# Substitutions in a minibinder against a DUF3791 protein

The target was a DUF3791 domain-containing protein from Bacteroidales.

Target sequence: MTQDIQFQIECLATELTEMLMAEYDWDIRHALDELYSSTTFAKLNDPECGLYYQGAVYIFQFLKSEIETGKIA

Starting binder sequence: MSKEEIIEELIEVIMELLEKEQKKKKKDYEPALIKVGVRLAEARLSKKDVIEMLERLIKKLSEKENLKPYAEGFEKELKAIQ

Folding the sequences together gives this model.
């Protein structure tokens, strides 16, 4: 994975963590644990998927759906 | 939250997630966790406090035999921000 893509994924992960904290009133621990164990995060790190080209708001919709239904919408 | 509380919480959650990865033998996410942890710290703390957080984390990782190998990744990040 190239440095530019890796940097983008890290920025997105940071934004998603903060969005989880704001959306669900979670502390850092809960937000990181939830993000890191999610299928959405696994796909974000998959170079074959290309999800990292999308914005954090778009990706967060998948993450939110996963949390609320237990699956990717 | 105070800066001390933020530092301690980040250290604790990073160590817990690294232990979970080790148990599941899922090393694919380790580089992302290291970088995300540092970037979240940088977003919330001054550079001085990020350095202190990393120094404490590296020490704690080095004190646990099962987590000791992860210290190298954080040492590289500490060098990069100095």
């Amino acid at each position: 994975m190239t440095q530019d893509i890796q940097f983008q994924i890290e920025c997105l992960a940071t934004e998603l963590t903060e969005m989880l904290m704001a959306e669900y009133d979670w502390d850092i621990r809960h937000a990181l644990d939830e993000l890191y164990s999610s299928t959405t995060f696994a796909k974000l790190n998959d170079p074959e998927c290309g999800l990292y080209y999308q914005g954090a708001v778009y990706i967060f919709q998948f993450l939110k759906s996963e949390i609320e239904t237990g699956k990717i919408a | 939250m105070s800066k001390e509380e933020i530092i301690e919480e980040l250290i604790e959650v990073i160590m817990e997630l690294l232990e979970k990865e080790q148990k599941k033998k899922k090393k694919d996410y380790e580089p992302a966790l290291i970088k995300v942890g540092v970037r979240l710290a940088e977003a919330r703390l001054s550079k001085k406090d990020v350095i202190e957080m990393l120094e404490r984390l590296i020490k704690k990782l080095s004190e646990k035999e099962n987590l000791k190998p992860y210290a190298e990744g954080f040492e590289k990040e500490l060098k990069a921000i100095q």

Every structure was computed, and every effect came from comparing predicted interfaces rather than from measurement.

## A32V/L33A

The first variant changed two neighbors in binder helix 2. Their original contacts were unknown, because the starting design could not be placed reliably on the target. Predicted affinity was higher, and the variant became the current lead. Binder V32 packed against target E10, while binder A33 grazed target Y36. Valine may have added useful surface, or alanine may have made room for the tyrosine; the two effects were not separated.

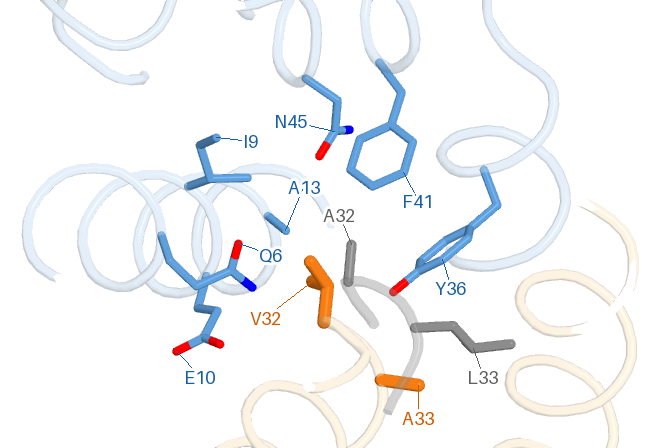
A32V/L33A near target I9, E10, Y36 and F41, with old side chains in gray, new ones in orange and target residues in blue. Dashes in these pictures mark polar contacts in a single prediction; only those that persist from model to model count as bonds in the text.

## V32N/R44V

In helix 2, V32 lay against target E10, and R44 formed a salt bridge with target E18 while resting on target I28. Replacing both gave a poorer predicted binder. It had no dependable binding geometry, so its contacts could not be read. Putting a polar amide at a packing position and removing a charge pair were both plausible causes.

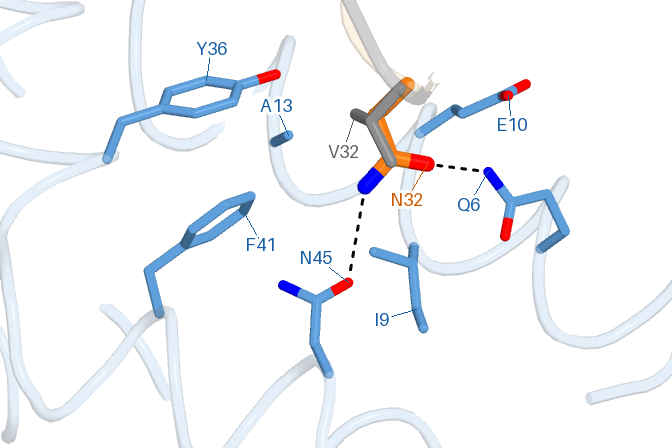
V32N with target I9, E10, A13 and F41.

## E12D/E21I

Two glutamates in helix 1 were replaced: E12, which formed a salt bridge with target R29, and E21, which only brushed target Y36. Predicted affinity was much higher, and both substitutions were carried forward.

The shorter D12 scarcely reached target R29, but I21 packed against target Y36. Binder D28 gained two hydrogen bonds to target N45, one involving backbone, and binder V32 reached target I9, although binder V13 left target L32. A hydrophobic side chain probably suited the aromatic ring better than a carboxylate, but neither substitution was tested alone.

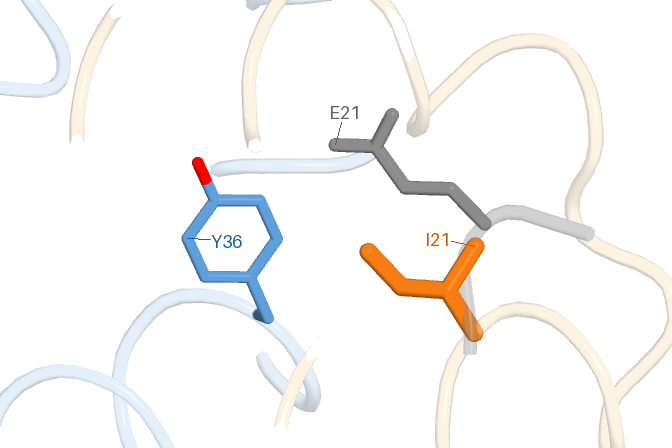
E21I beside target Y36.

## V32L/V36W

This variant enlarged two valines of helix 2. V32 touched target I9, E10 and F41, and V36 touched target A13 and T14. The change was computed to be strongly unfavorable. The leucine kept the same partners, and the tryptophan added target L32, L35 and F41. However, binder D28 lost its hydrogen bonds to target N45, and binder A33 left target Y36. The bulky indole may have wedged the helix away from these partners.

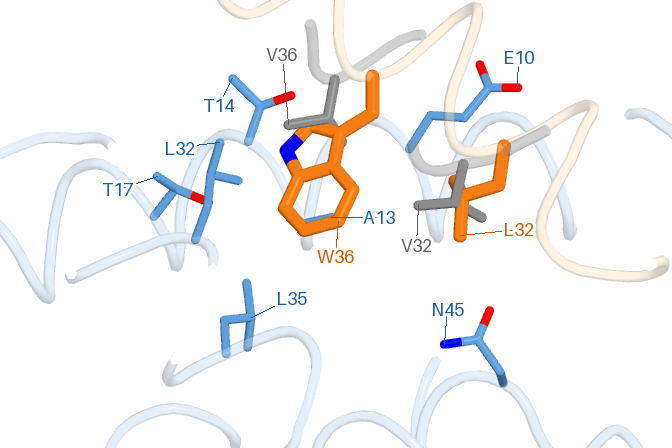
V32L/V36W among target E10, A13, T14, L32 and L35.

## V13Q/P31N

V13 in helix 1 packed against target R29, while P31 in helix 2 made only glancing contact with target Q6 and E10. With amides at both positions, predicted affinity was much lower. The binder adopted a different pose, in which N31 hydrogen-bonded to target E10 and Q13 found no consistent partner. Losing valine's nonpolar surface or proline's backbone constraint could have undermined the earlier arrangement.

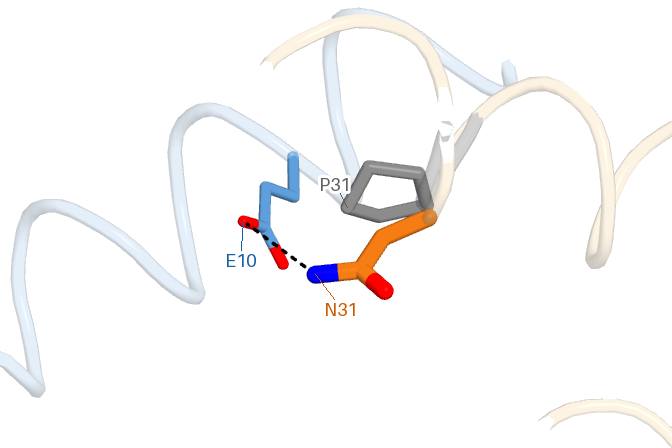
P31N beside target E10, with the previous binder superimposed on the new pose.

## K20D/V36I

Here a charge was reversed at K20, the helix 1 salt-bridge partner of target D33, and a methyl group was added to binder V36, which sat on target A13 and T14. The result was a much poorer predicted binder. The pose shifted, with D20 pairing with target R29 and I36 lying on target T14, T17 and I28. Repulsion from target D33, extra bulk in helix 2, or both may have moved the binder.

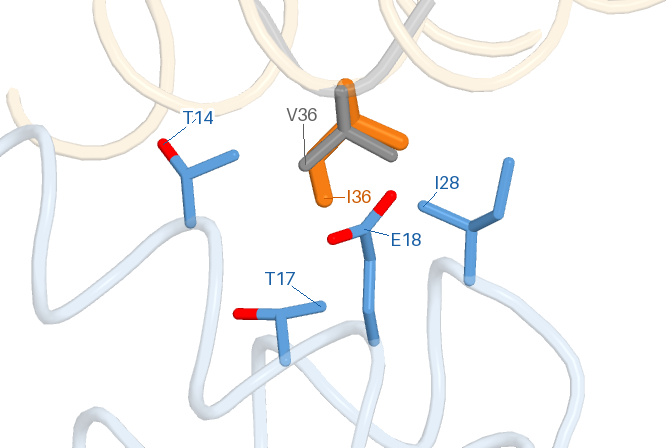
V36I with target T14, T17, E18 and I28, with the previous binder overlaid on the new pose.

## R39E/R44A

Two arginines of helix 2 were replaced. R39 rested on target T14, and R44 engaged target E18 and I28. Predicted affinity fell far below that of the current lead. E39 hydrogen-bonded to target T14 but sat near the like charge of target E10. A44 made no lasting contact, and the hydrogen bonds to target N45 disappeared. This acidic stretch of the target probably favored positive partners.

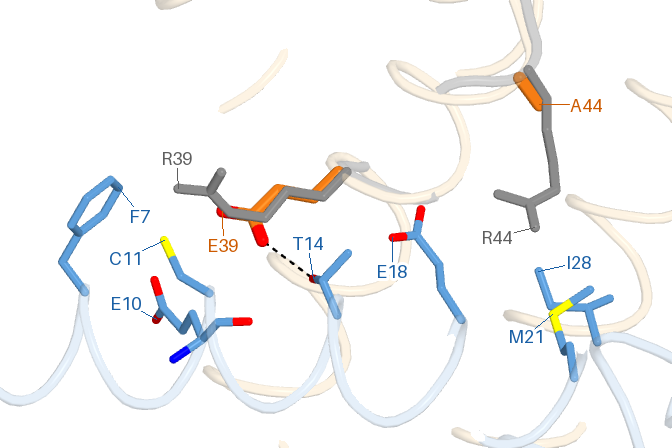
R39E/R44A facing target E10, T14, E18 and I28.

## E16Y

E16 in helix 1 formed a salt bridge with target R29. Its substitution by tyrosine was computed to be favorable, and this variant became the current lead. Y16 packed against target R29 and D33 and hydrogen-bonded to the aspartate. Tyrosine likely served both residues, offering a flat ring to the arginine and a hydroxyl to the carboxylate. That apparently outweighed the loss of the salt bridge and of some packing by binder I21, Y29 and V32.

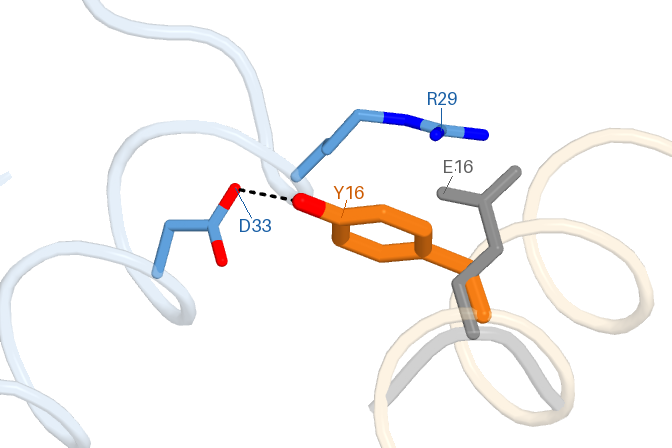
E16Y beside target R29 and D33.

## K20N/Y29I

Binder K20 paired with target D33, and Y29 in helix 2 lay against target Y36 and F41. Predicted affinity was much lower once both were replaced. N20 hardly reached the aspartate. I29 kept both aromatic partners and added target N45, but the neighboring binder D28 lost its backbone hydrogen bond to that residue. Either missing polar interaction could have contributed.

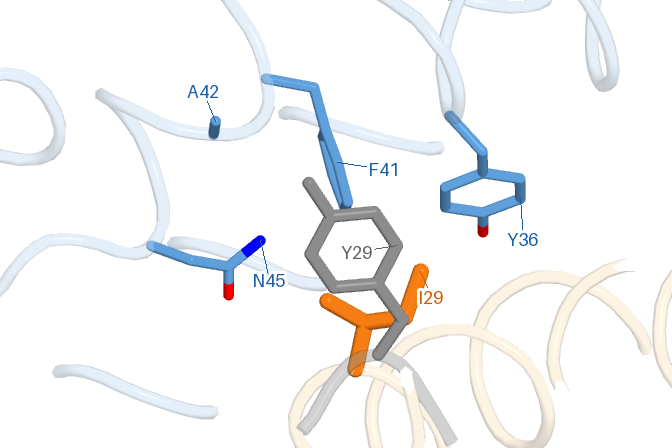
Y29I with target Y36, F41, A42 and N45.

## D28T

D28 in helix 2 met target N45 through a backbone hydrogen bond. Threonine left predicted affinity essentially unchanged, and the current lead kept its aspartate. T28 preserved the backbone bond and added a second hydrogen bond to the same asparagine. The extra bond may have been worth little because such polar groups also bond well to water.

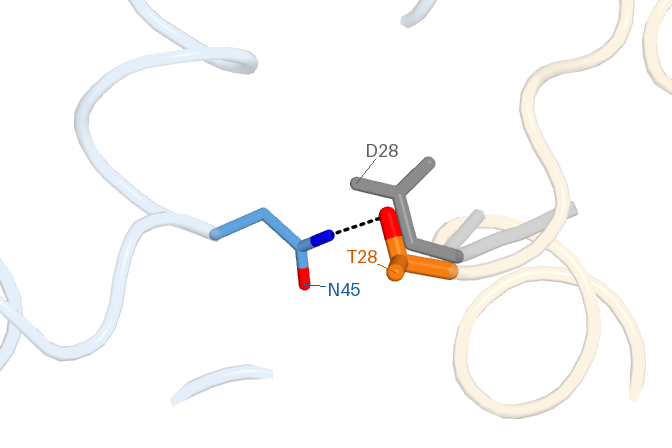
D28T beside target N45.

## Y29L/A33L

Leucine was placed at two helix 2 positions: Y29, which touched target Y36 and F41, and A33, which also touched target Y36. The pair was computed to be highly unfavorable. Both leucines retained those partners; L29 added target N45, and L33 gained a backbone hydrogen bond to target Y36. Yet binder L17 left that tyrosine, binder V32 left target F41, and the backbone bond to target N45 was lost. Reshaping the surface around the target's rings probably disturbed the surrounding fit.

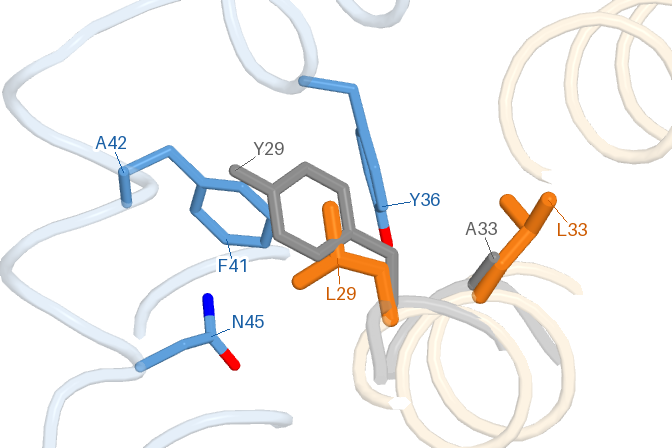
Y29L/A33L near target Y36, F41 and N45.

## Y16E/Y29L

This variant restored glutamate at binder Y16, which contacted target R29 and D33, and again put leucine at binder Y29, against target Y36 and F41. It was a far poorer predicted binder. E16 regained its salt bridge to target R29 but had no contact with target D33. L29 again added target N45, while binder D28 lost its backbone bond and binder V32 left target F41. The drop was larger than the earlier gain from E16Y, suggesting that Y29L carried its own cost.

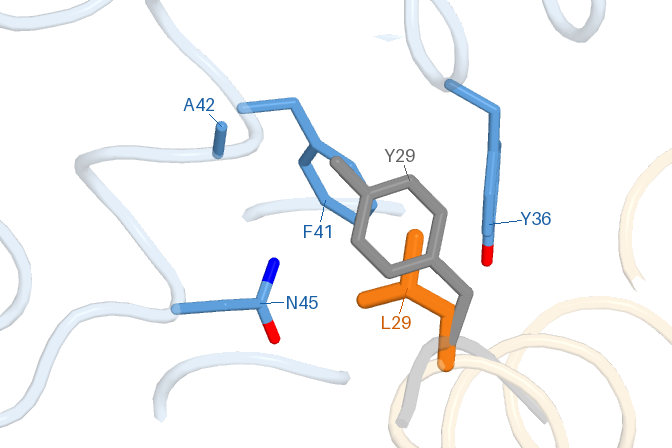
Y29L with target Y36, F41, A42 and N45.

## L17M/V36Y

L17 in helix 1 nestled among target L32, D33 and Y36, while V36 in helix 2 rested on target A13. Substituting both made predicted affinity much lower and left no reliable model of the complex. Tyrosine may have been too large for the valine's site, although a cost from the more flexible methionine could not be excluded.

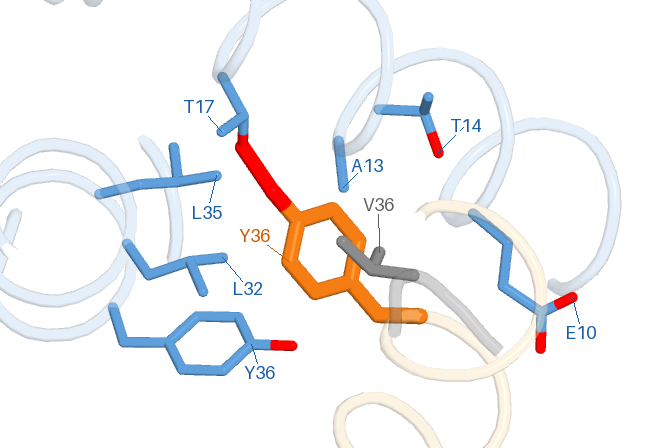
V36Y among target A13, T14, T17, L32 and L35.

## D12F/V36A

Binder D12, at the fringe of target R29, became phenylalanine, and binder V36, on target A13, was trimmed to alanine. This combination was computed to be very unfavorable. The binder's placement was uncertain, so contacts offered no explanation. Alanine may have underfilled the site, or the phenylalanine may have been ill suited to the polar edge of the interface.

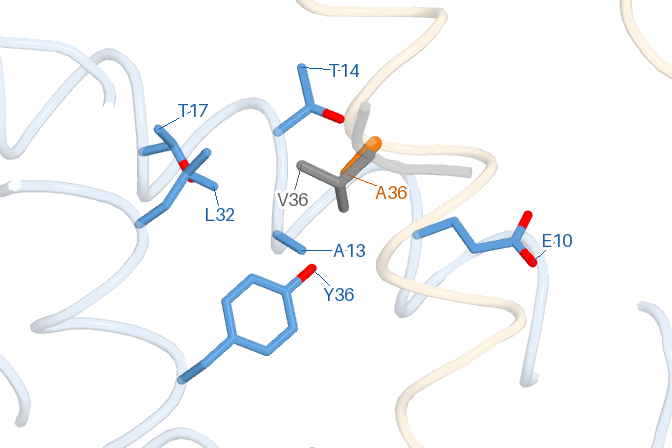
V36A with target A13, T14, T17 and L32.

## L17F/R44M

Binder L17 packed against target L32, D33 and Y36, and binder R44 against target I28, with a salt bridge to target E18. The double substitution had lower predicted affinity. F17 kept its partners and added target R29, but binder Y16 lost its hold on target D33, and binder A33 left target Y36. M44 retained only the packing on target I28. Crowding by the new ring and the missing charge pair were both possible reasons.

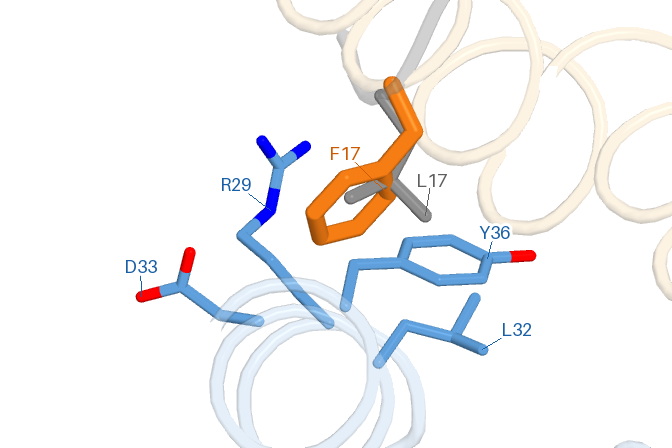
L17F among target R29, L32, D33 and Y36.

## Y29V/V36I

Within helix 2, Y29 on target Y36 and F41 was made smaller, and V36 on target A13 was made larger. A much poorer predicted binder resulted. V29 only skimmed the two rings, I36 touched target A13 and Y36, and the backbone bond to target N45 was lost. Valine seemed too short to replace the tyrosine, though the isoleucine may also have altered how the helix sat.

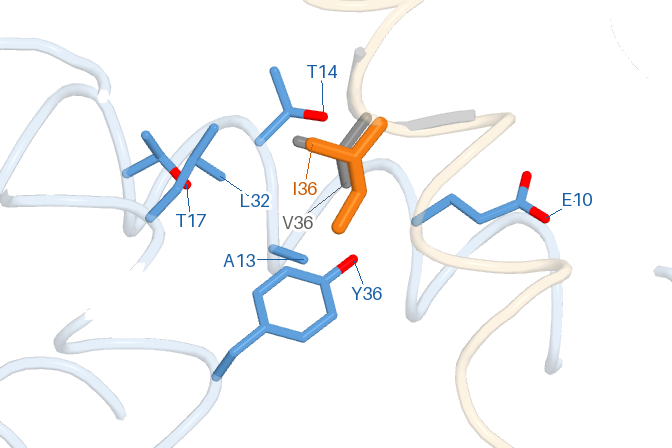
V36I near target A13, T14, L32 and Y36.

## L10N/D28H

L10 in helix 1 lay just within reach of target I28, and binder D28 held the backbone bond to target N45. Predicted affinity was far lower for this variant. N10 remained marginal, while H28 lost the bond and only brushed the asparagine. Binder L40 and R44 also parted from target E18. Losses at both ends of the helix 2 contact surface suggested a disturbed fit, which could not be assigned to either substitution.

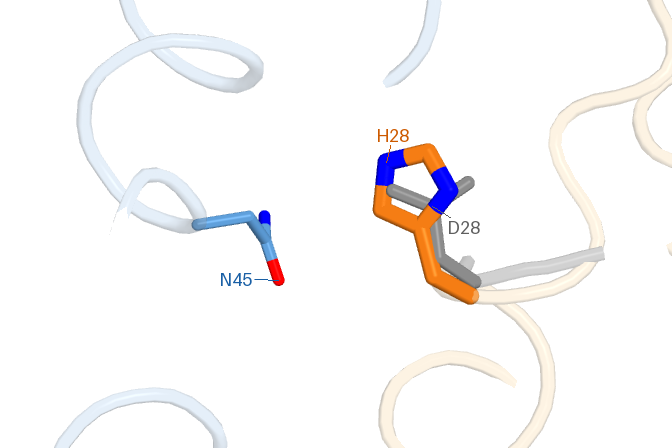
D28H beside target N45.

## L10F/K20Y

Aromatic residues replaced two helix 1 side chains: L10, in light contact with target I28, and K20, paired with target D33. The change was computed to be unfavorable. F10 packed more fully on target I28, whereas Y20 merely grazed target Y36 and S37. The added packing apparently did not compensate for the lost salt bridge.

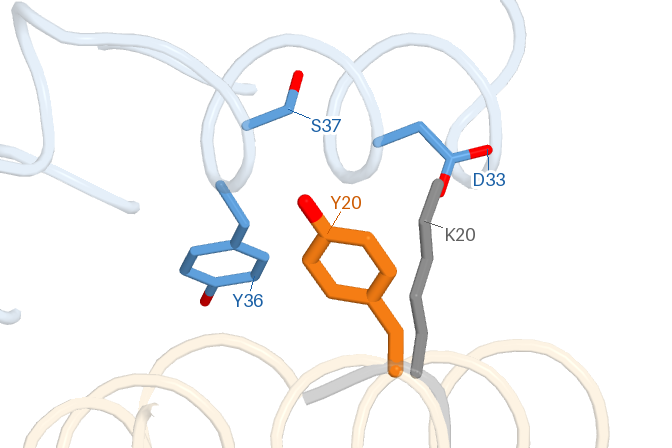
K20Y with target D33, Y36 and S37.

## R44K

Lysine preserved the positive charge of binder R44, which bridged to target E18 and lay on target I28. Predicted affinity was lower. K44 had no persistent target contact, and binder L40 exchanged target E18 for T14. Charge alone therefore seemed insufficient; arginine's longer reach and broad guanidinium group probably let it hold both partners.

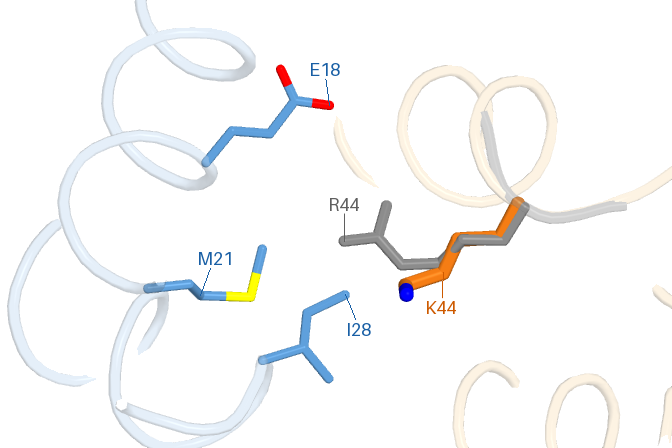
R44K near target E18, M21 and I28.

## The final design and what the predictions favored

The best design overall was the E16Y variant, which carried E12D/E16Y/E21I/A32V/L33A relative to the start. It had much higher predicted affinity than the starting design and a confidently modelled interface.

Final binder sequence: MSKEEIIEELIDVIMYLLEKIQKKKKKDYEPVAIKVGVRLAEARLSKKDVIEMLERLIKKLSEKENLKPYAEGFEKELKAIQ

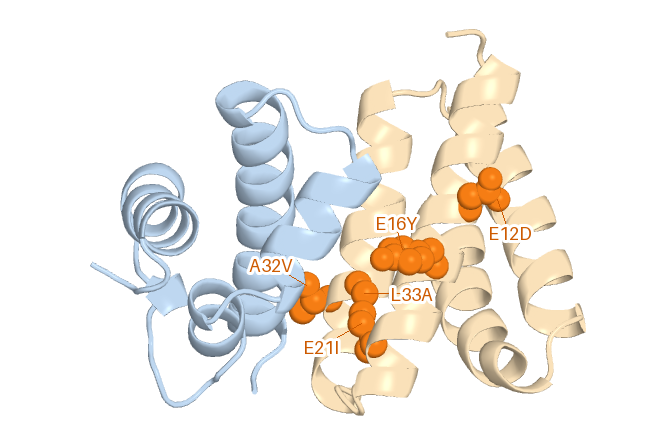
The final complex, with the target in pale blue, the binder in pale orange and side chains that differ from the start as orange spheres.

On binder helix 1, the predictions favored nonpolar V13 against target R29, L17 against target L32, D33 and Y36, and a positive K20 opposite target D33. The clearest evidence was at position 16, where a tyrosine spanning target R29 and D33 was preferred to glutamate. Hydrophobic I21 arrived with D12 in a large predicted gain, although neither made a firm contact in the final model.

On binder helix 2, they favored aromatic Y29, compact V32 and small A33 around target Y36 and F41. Either aspartate or threonine at position 28 maintained the backbone hydrogen bond to target N45. Farther along, binder V36 fitted against target A13, binder K35 and R39 lay on target E10 and T14, and binder L40 covered target T17, E18 and L32. Arginine was preferred at position 44, facing target E18 and I28, even over lysine.

The predictions argued against resizing binder V36, replacing binder Y29 with an aliphatic residue, bringing negative charge near target E10, or giving up the salt bridges to target E18 and D33. Most of these cautions rested on paired substitutions, so individual costs remained uncertain. Larger side chains often gained contacts while established ones were lost, and apart from E16Y and E12D/E21I, such exchanges came with lower predicted affinity.